# Side-chain replacements in a minibinder against a Flavobacteriales ATPase domain protein

The target was a histidine kinase/HSP90-like ATPase domain-containing protein from a Flavobacteriales bacterium.

Target sequence: MSLQQPSVDQMRGQMLAHGADAVLWDHSGTLTRADLEAAVGRVEAGSLAAGDPVAVRKRLISVLVEGVENILHHGGEDQAAEGRVLVGRTGGAYRIVLLNHVELATAALLQHRIEVLNAMDEVALKEHYLMLLSNDARTARGGAGLGLLTMARRSQRPMQVSIATNGDGRAVFCLELVVPREG

Starting minibinder sequence: FDDFDDFDDFDDFDDSEDFEELKEFLLKEIKEAFKEMSKLLRENGFDGFDEEFFRENIKFFLSLRSPKMMLLFFFSFLKIFAQVAEIIKEEKKQ

Folding the sequences together gives this model.
């Protein structure tokens, strides 16, 4: 497998080398909703133990949930997905690294969406969020775009994205999200 | 793409005639670009775009409120198209 596992392992090593308080959660392989629930519990407890304000903890959990939901939504037809989720705390921020396997077309469109979101200022992000909420209320289907927009609004931008291919027509999609521990 | 017939329901943005003309032009170009990228993918042994994912991306475009953001969306998509073409080219060298 020509995956970007080394870059995720490099990030884990960087977290530990910089005196990171903890790697709060590190999951590789098949990811399910039960795994998401476990990750939320572990990360919430870690944030509480670190003395984070409620607003920071809520932001962190929101970003984690939306990131993992993105993996589950795009990773497979069985509500389970092959991937990796790494959550760590380094200095003044939490870092969440998400890696999954998707079709190349899907990875390309996700990267495109994230690049557009990264270019929006805070006013544009808020207006876009409100507009998507209004549009989703008028359709039977919720929007996957609300998850990415939530990540853009509640994490430190730019969100870092990379794509590689593994030679079997699938892409490896890697997303890094940063949630500051203050304000 | 039948959901795009609901476009009129989303025309409550603060638009001028020039903005509506730009939006309609770019929407046509984006739809064509999506079709061309999907064709490139399928001709080279990859899956094309999921129709639902395509629809969600068009809804995202239609929710953009400024000409600057619409142009950014369009040109960023062309850049991604070029990146996909390069990935396919590198895969065939393997």
């Amino acid at each position: 497998m020509s995956l970007q596992q080394p870059s995720v392992d490099q990030m884990r090593g960087q977290m530990l080398a910089h005196g990171a308080d903890a790697v709060l959660w590190d999951h590789s392989g098949t990811l399910t909703r039960a795994d998401l629930e476990a990750a939320v519990g572990r990360v919430e407890a870690g944030s509480l133990a670190a003395g984070d304000p409620v607003a920071v903890r809520k932001r962190l959990i929101s970003v984690l949930v939306e990131g993992v939901e993105n993996i589950l939504h795009h990773g497979g037809e069985d509500q389970a997905a092959e991937g990796r989720v790494l959550v760590g705390r380094t200095g003044g921020a939490y870092r969440i690294v998400l890696l999954n396997h998707v079709e190349l077309a899907t990875a390309a469109l996700l990267q495109h969406r994230i690049e557009v979101l990264n270019a929006m200022d805070e006013v544009a992000l808020k207006e876009h969020y409100l507009m998507l909420l209004s549009n989703d209320a008028r359709t039977a289907r919720g929007g996957a775009g609300l998850g990415l927009l939530t990540m853009a609004r509640r994490s430190q931008r730019p969100m870092q994205v990379s794509i590689a291919t593994n030679g079997d027509g699938r892409a490896v999609f890697c997303l890094e999200l940063v949630v500051p521990r203050e304000g | 793409f039948d959901d795009f017939d609901d476009f009129d329901d989303f025309d409550d943005f603060d638009d001028s005639e020039d903005f509506e003309e730009l939006k309609e032009f770019l929407l046509k170009e984006i739809k064509e670009a999506f079709k061309e990228m999907s064709k490139l993918l399928r001709e080279n042994g990859f899956d094309g775009f999921d129709e639902e994912f395509f629809r969600e991306n068009i809804k995202f475009f239609l929710s953009l409120r400024s000409p600057k953001m619409m142009l950014l969306f369009f040109f960023s998509f062309l850049k991604i198209f070029a990146q996909v073409a390069e990935i396919i080219k590198e895969e065939k060298k393997q």

All structures were predicted, and effects on binding were computed from their interfaces rather than measured.

## Helix 3 and the loop after helix 1

With Glu91→Val in place near the end of binder helix 3, predicted binding fell. Glutamate had rested against target Thr165 and hydrogen-bonded to it, whereas valine, which has no polar side-chain group, only grazed it. The starting sequence remained the working design.

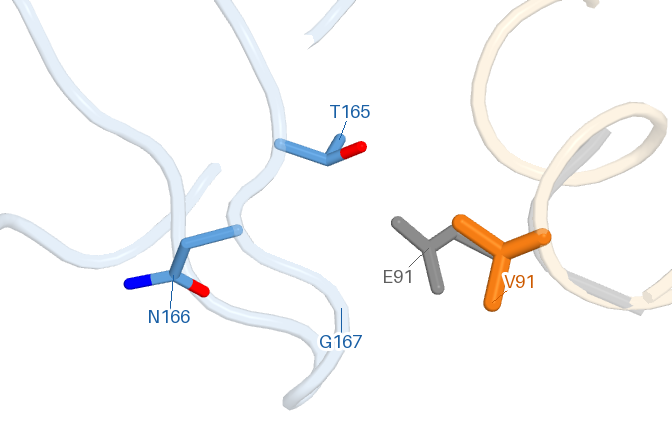
Glu91→Val beside target Thr165, Asn166 and Gly167, with the old side chain gray, the new one orange and target residues blue. Only one of the repeated predictions is pictured each time, with dashes for its possible hydrogen bonds; the description keeps to bonds found in a majority of the models.

The verdict on Ile80→Asn, in helix 3, was greatly reduced predicted binding. Isoleucine had covered target Ala108, Gln111 and His112. Asparagine retained only His112 of these and added a hydrogen bond to target Glu115, which apparently could not compensate for the lost nonpolar packing. The variant was discarded.

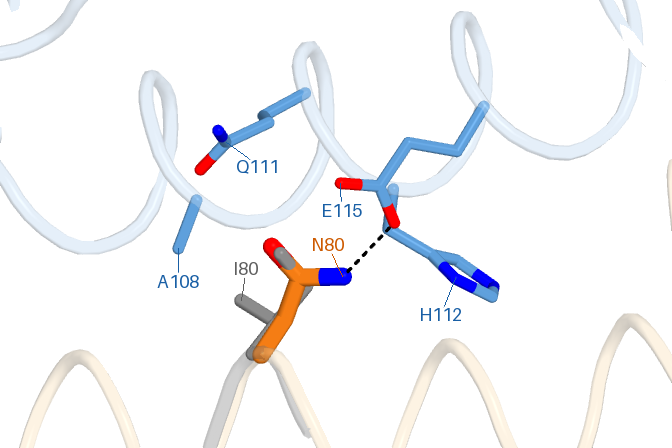
Ile80→Asn with target Ala108, Gln111, His112 and Glu115.

Following Phe46→Tyr, in the loop after helix 1, the target was predicted to be bound about as well as by the working design. Both rings lay against target Leu104 and Gly169, suggesting that the added hydroxyl was tolerated but contributed little. Phenylalanine was retained.

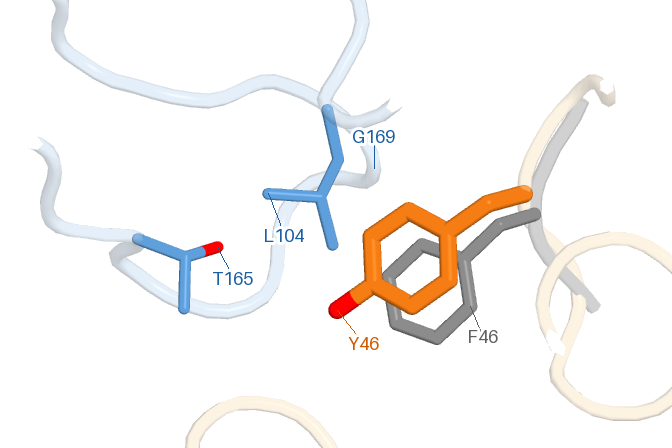
Phe46→Tyr near target Leu104, Thr165 and Gly169.

With Glu91→Tyr in helix 3, modelled binding declined. The ring settled against target Gly167 and Gly169 and gave up the contact with Thr165, including the hydrogen bond. The new packing seemed a poor exchange, and glutamate stayed.

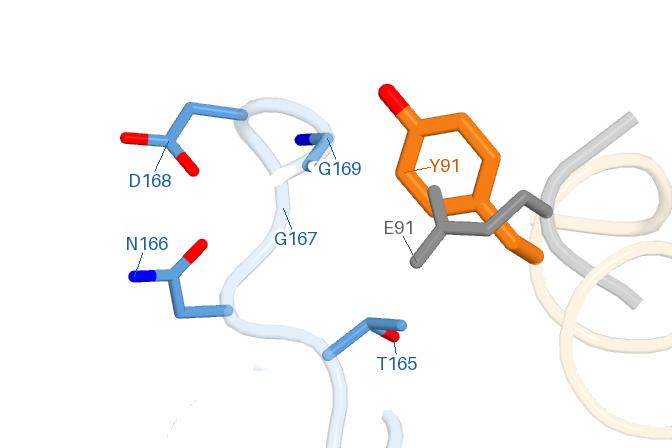
Glu91→Tyr alongside target residues Thr165 to Gly169.

For Lys79→Leu, also in helix 3, the verdict was a large loss of predicted binding. Lysine had formed a salt bridge with target Glu115, while the uncharged leucine found no stable partner. This pointed to the charge pair as an important anchor, and lysine was kept.

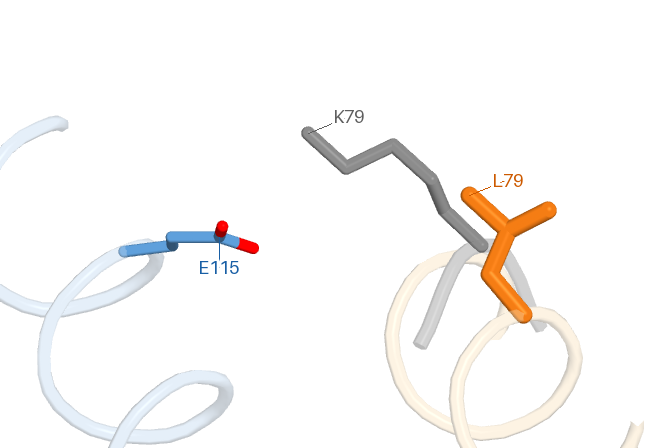
Lys79→Leu opposite target Glu115.

Following the loop replacement Phe46→Leu, the variant was expected to bind less well than the working design and was set aside. Leucine still reached target Gly169 but no longer Leu104, and binder Leu41 lost its contacts with target Leu104 and Ala105. Given that tyrosine had been tolerated, this patch probably needed the reach of an aromatic ring.

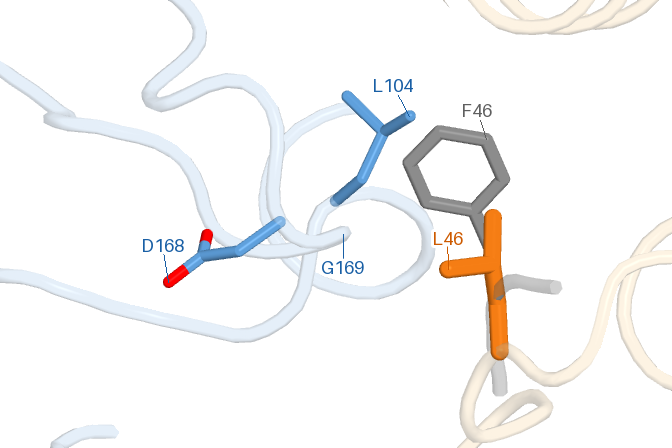
Phe46→Leu near target Leu104, Asp168 and Gly169.

## The helical face and the loop after helix 2

With Phe34→Leu in helix 1, computed binding dropped, and the working design was unchanged. Both side chains only brushed target Leu109, so direct contacts did not explain the result. The larger ring may have supported the binder's own fold.

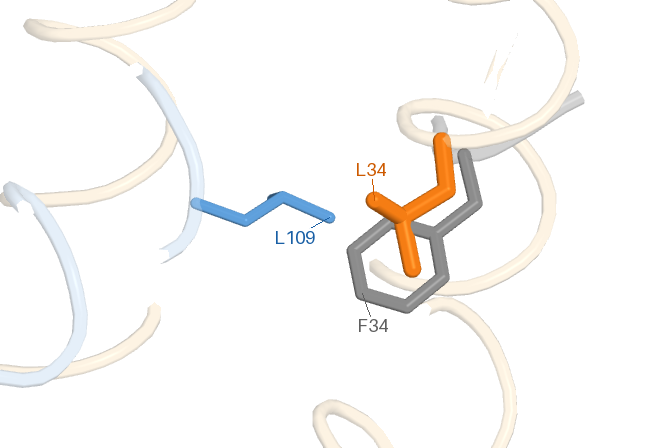
Phe34→Leu beside target Leu109.

The verdict on Ser63→Asn, in helix 2, was essentially unchanged predicted binding. Asparagine preserved the contact with target Met131 but lost serine's hydrogen bond to target His128. That bond appeared dispensable, as is common where water can satisfy the same groups. Serine stayed in place.

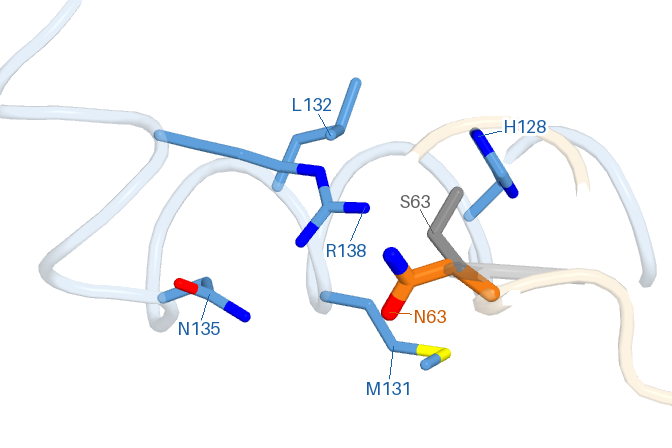
Ser63→Asn with target His128, Met131 and nearby residues.

Following Ile80→Gln in helix 3, the target was predicted to be bound far more weakly than by the working design. Glutamine maintained contact with target Gln111 and His112 and hydrogen-bonded to Glu115, but like asparagine it left Ala108 uncovered. The two amides together suggested a need for a hydrophobic side chain here, and isoleucine was retained.

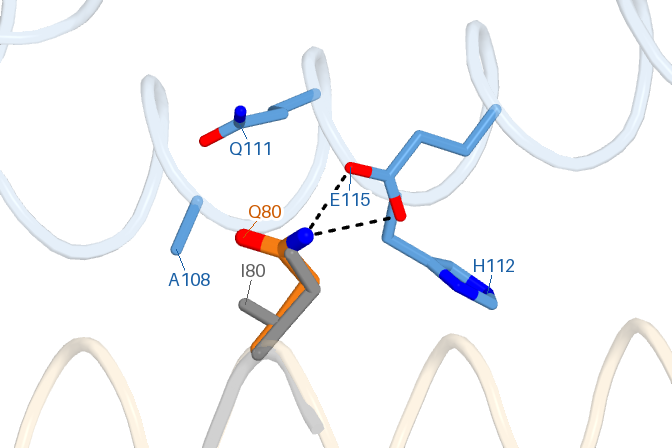
Ile80→Gln with target Ala108, Gln111, His112 and Glu115.

With Glu52→Ile in helix 2, predicted binding stayed about level, and the replacement was not adopted. Glutamate's salt bridge to target Arg141 disappeared, and isoleucine made no lasting contact. A charge pair with a target loop may have been worth little, or new contacts elsewhere, including a hydrogen bond from binder Ser76 to target Glu115, may have offset its loss.

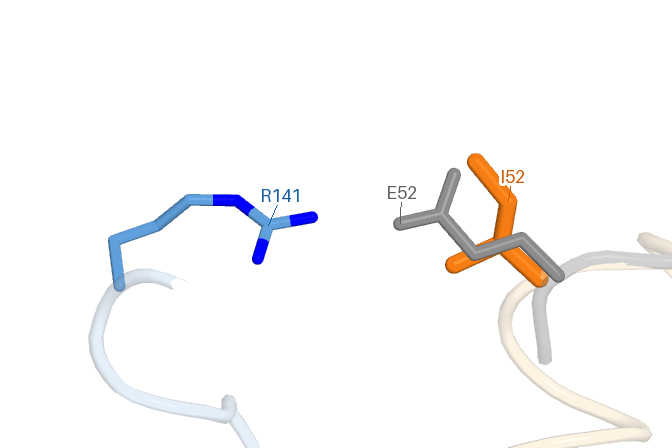
Glu52→Ile opposite target Arg141.

The verdict on Arg65→Leu, in the loop after helix 2, was reduced binding in the model. Either residue lay against target Met131, leaving no obvious explanation in the contacts. Arginine's charge or length may have suited the site better, and it was kept.

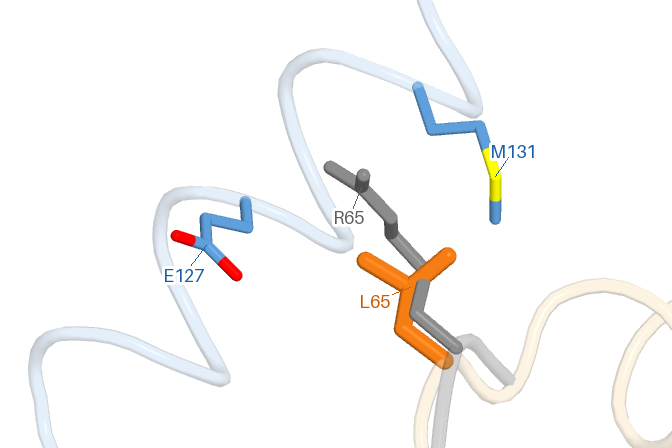
Arg65→Leu near target Glu127 and Met131.

Following Phe73→Met in helix 3, predicted binding was far poorer than that of the working design. Phenylalanine had pressed against target His112 and Val116, with a backbone hydrogen bond to His112. The variant could not be placed reliably on the target, so its contacts were uncertain, and it was discarded. A flexible methionine may have been unable to replace the support of a rigid ring.

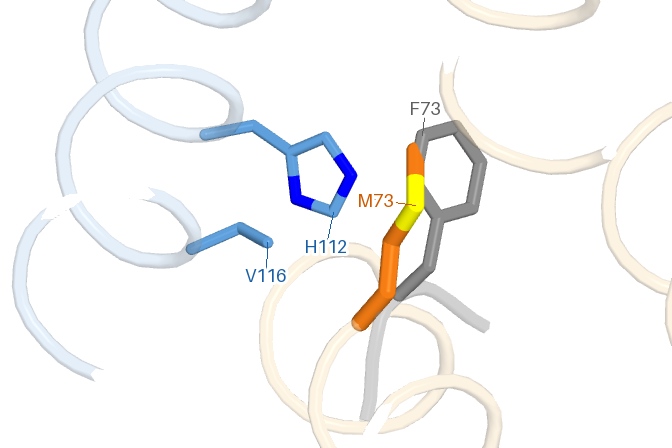
Phe73→Met with target His112 and Val116.

## The surfaces around target Glu103, His112 and Thr165

With Asp47→Lys in the loop after helix 1, predicted binding rose. Aspartate had held a negative charge close to target Glu103. Lysine touched the same residue without forming an evident salt bridge, so relief of repulsion was the likeliest cause. This variant became the working design.

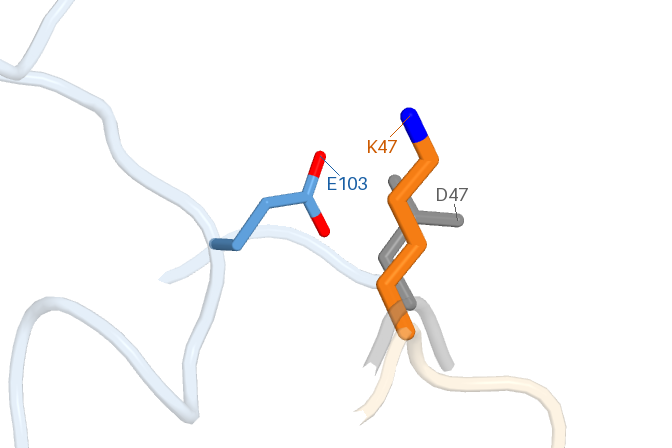
Asp47→Lys beside target Glu103.

The verdict on Phe77→Leu, made in helix 3 with Lys47 present, was improved predicted binding. Leucine preserved both the packing against target His112 and the backbone hydrogen bond to it. Binder Phe81 gained contact with target Leu109, although binder Leu41 parted from target Leu104 and Ala105, and binder Gln83 lost a hydrogen bond to target Gln111. The smaller residue may have let the helix seat better, but these mixed changes did not establish a cause. Leu77 joined Lys47 in the working design.

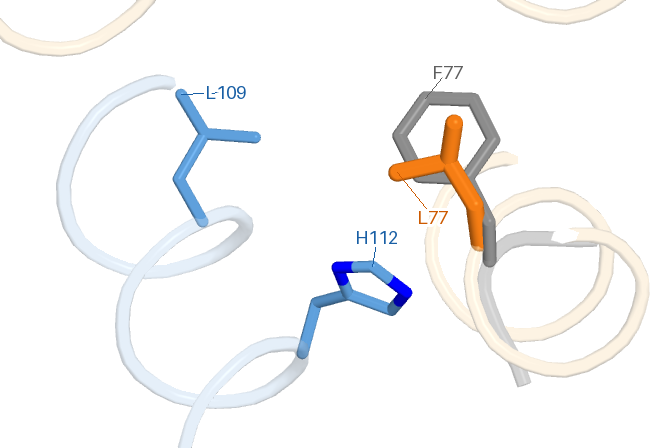
Phe77→Leu with target Leu109 and His112.

Following Glu91→Val, now made in helix 3 of the updated sequence, the target was expected to be bound about as well as by the working design. Valine exchanged the hydrogen bond to target Thr165 for contact with Gly167. The same replacement had been unfavorable in the starting design, so its cost apparently depended on the surrounding interface. Glutamate was retained.

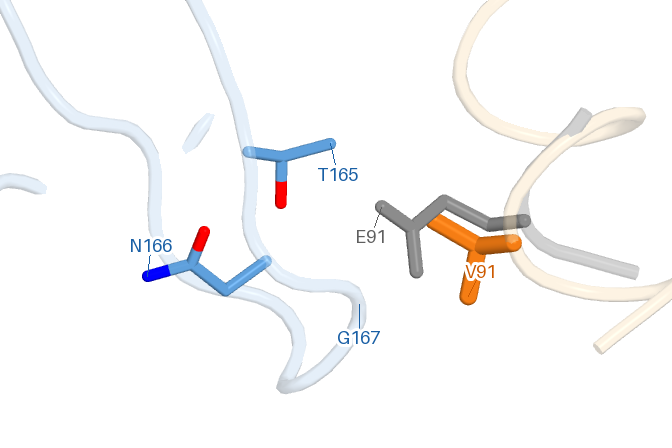
Glu91→Val beside target Thr165, Asn166 and Gly167.

With Asn57→Gln in helix 2, computed binding held roughly steady. Asparagine had only skimmed target Leu109, His112 and Arg113, whereas the longer glutamine hydrogen-bonded to His112 and Arg113. Packing was lost between binder Phe60 and target Arg113 and between binder Phe81 and target Leu109, perhaps cancelling the gain. The replacement was not carried forward.

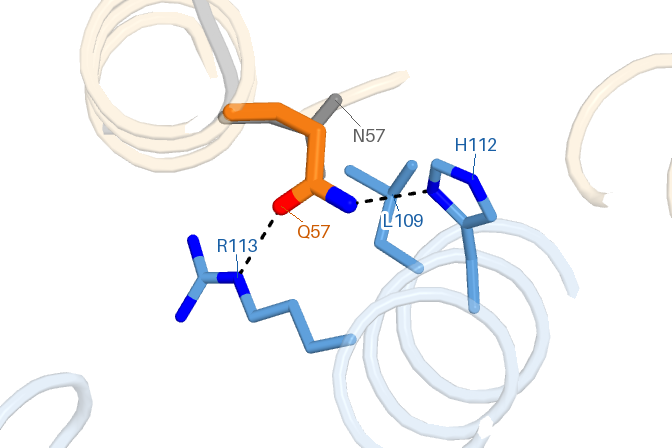
Asn57→Gln with target Leu109, His112 and Arg113.

## The interface as a whole

The best design overall combined Asp47→Lys and Phe77→Leu. It was predicted to bind better than the starting design, and its interface was modelled with confidence.

Final sequence: FDDFDDFDDFDDFDDSEDFEELKEFLLKEIKEAFKEMSKLLRENGFKGFDEEFFRENIKFFLSLRSPKMMLLFFFSLLKIFAQVAEIIKEEKKQ

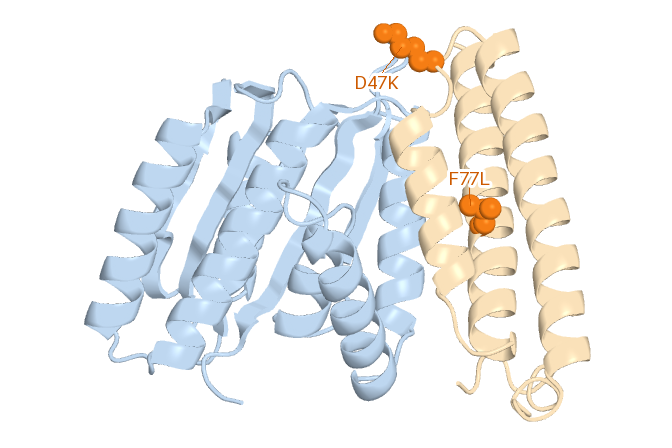
The final complex, with the target pale blue, the binder pale orange, and binder Lys47 and Leu77 as orange spheres.

The predictions favored a binder anchored by helix 3, with an aromatic Phe73 against target His112, a positive Lys79 paired with target Glu115, and a hydrophobic Ile80 over target Ala108. Leucine was preferred to phenylalanine at binder position 77. In helix 2, Phe53 and Phe60 covered largely nonpolar target surface around Leu109 and Val116, although neither was varied. The loop after helix 1 fared best with an aromatic ring at position 46 and with lysine in place of an acid at position 47, facing target Glu103.

The predictions disfavored polar amides at binder position 80, methionine at 73, and leucine at 34, 46, 65 or 79. Binder positions 52, 57 and 63 tolerated the replacements tried, and neither alternative at 91 surpassed glutamate. Overall, they favored preserving nonpolar packing and the salt bridge to target Glu115, avoiding like charges across the interface, and forgoing new hydrogen bonds that came at the expense of packing.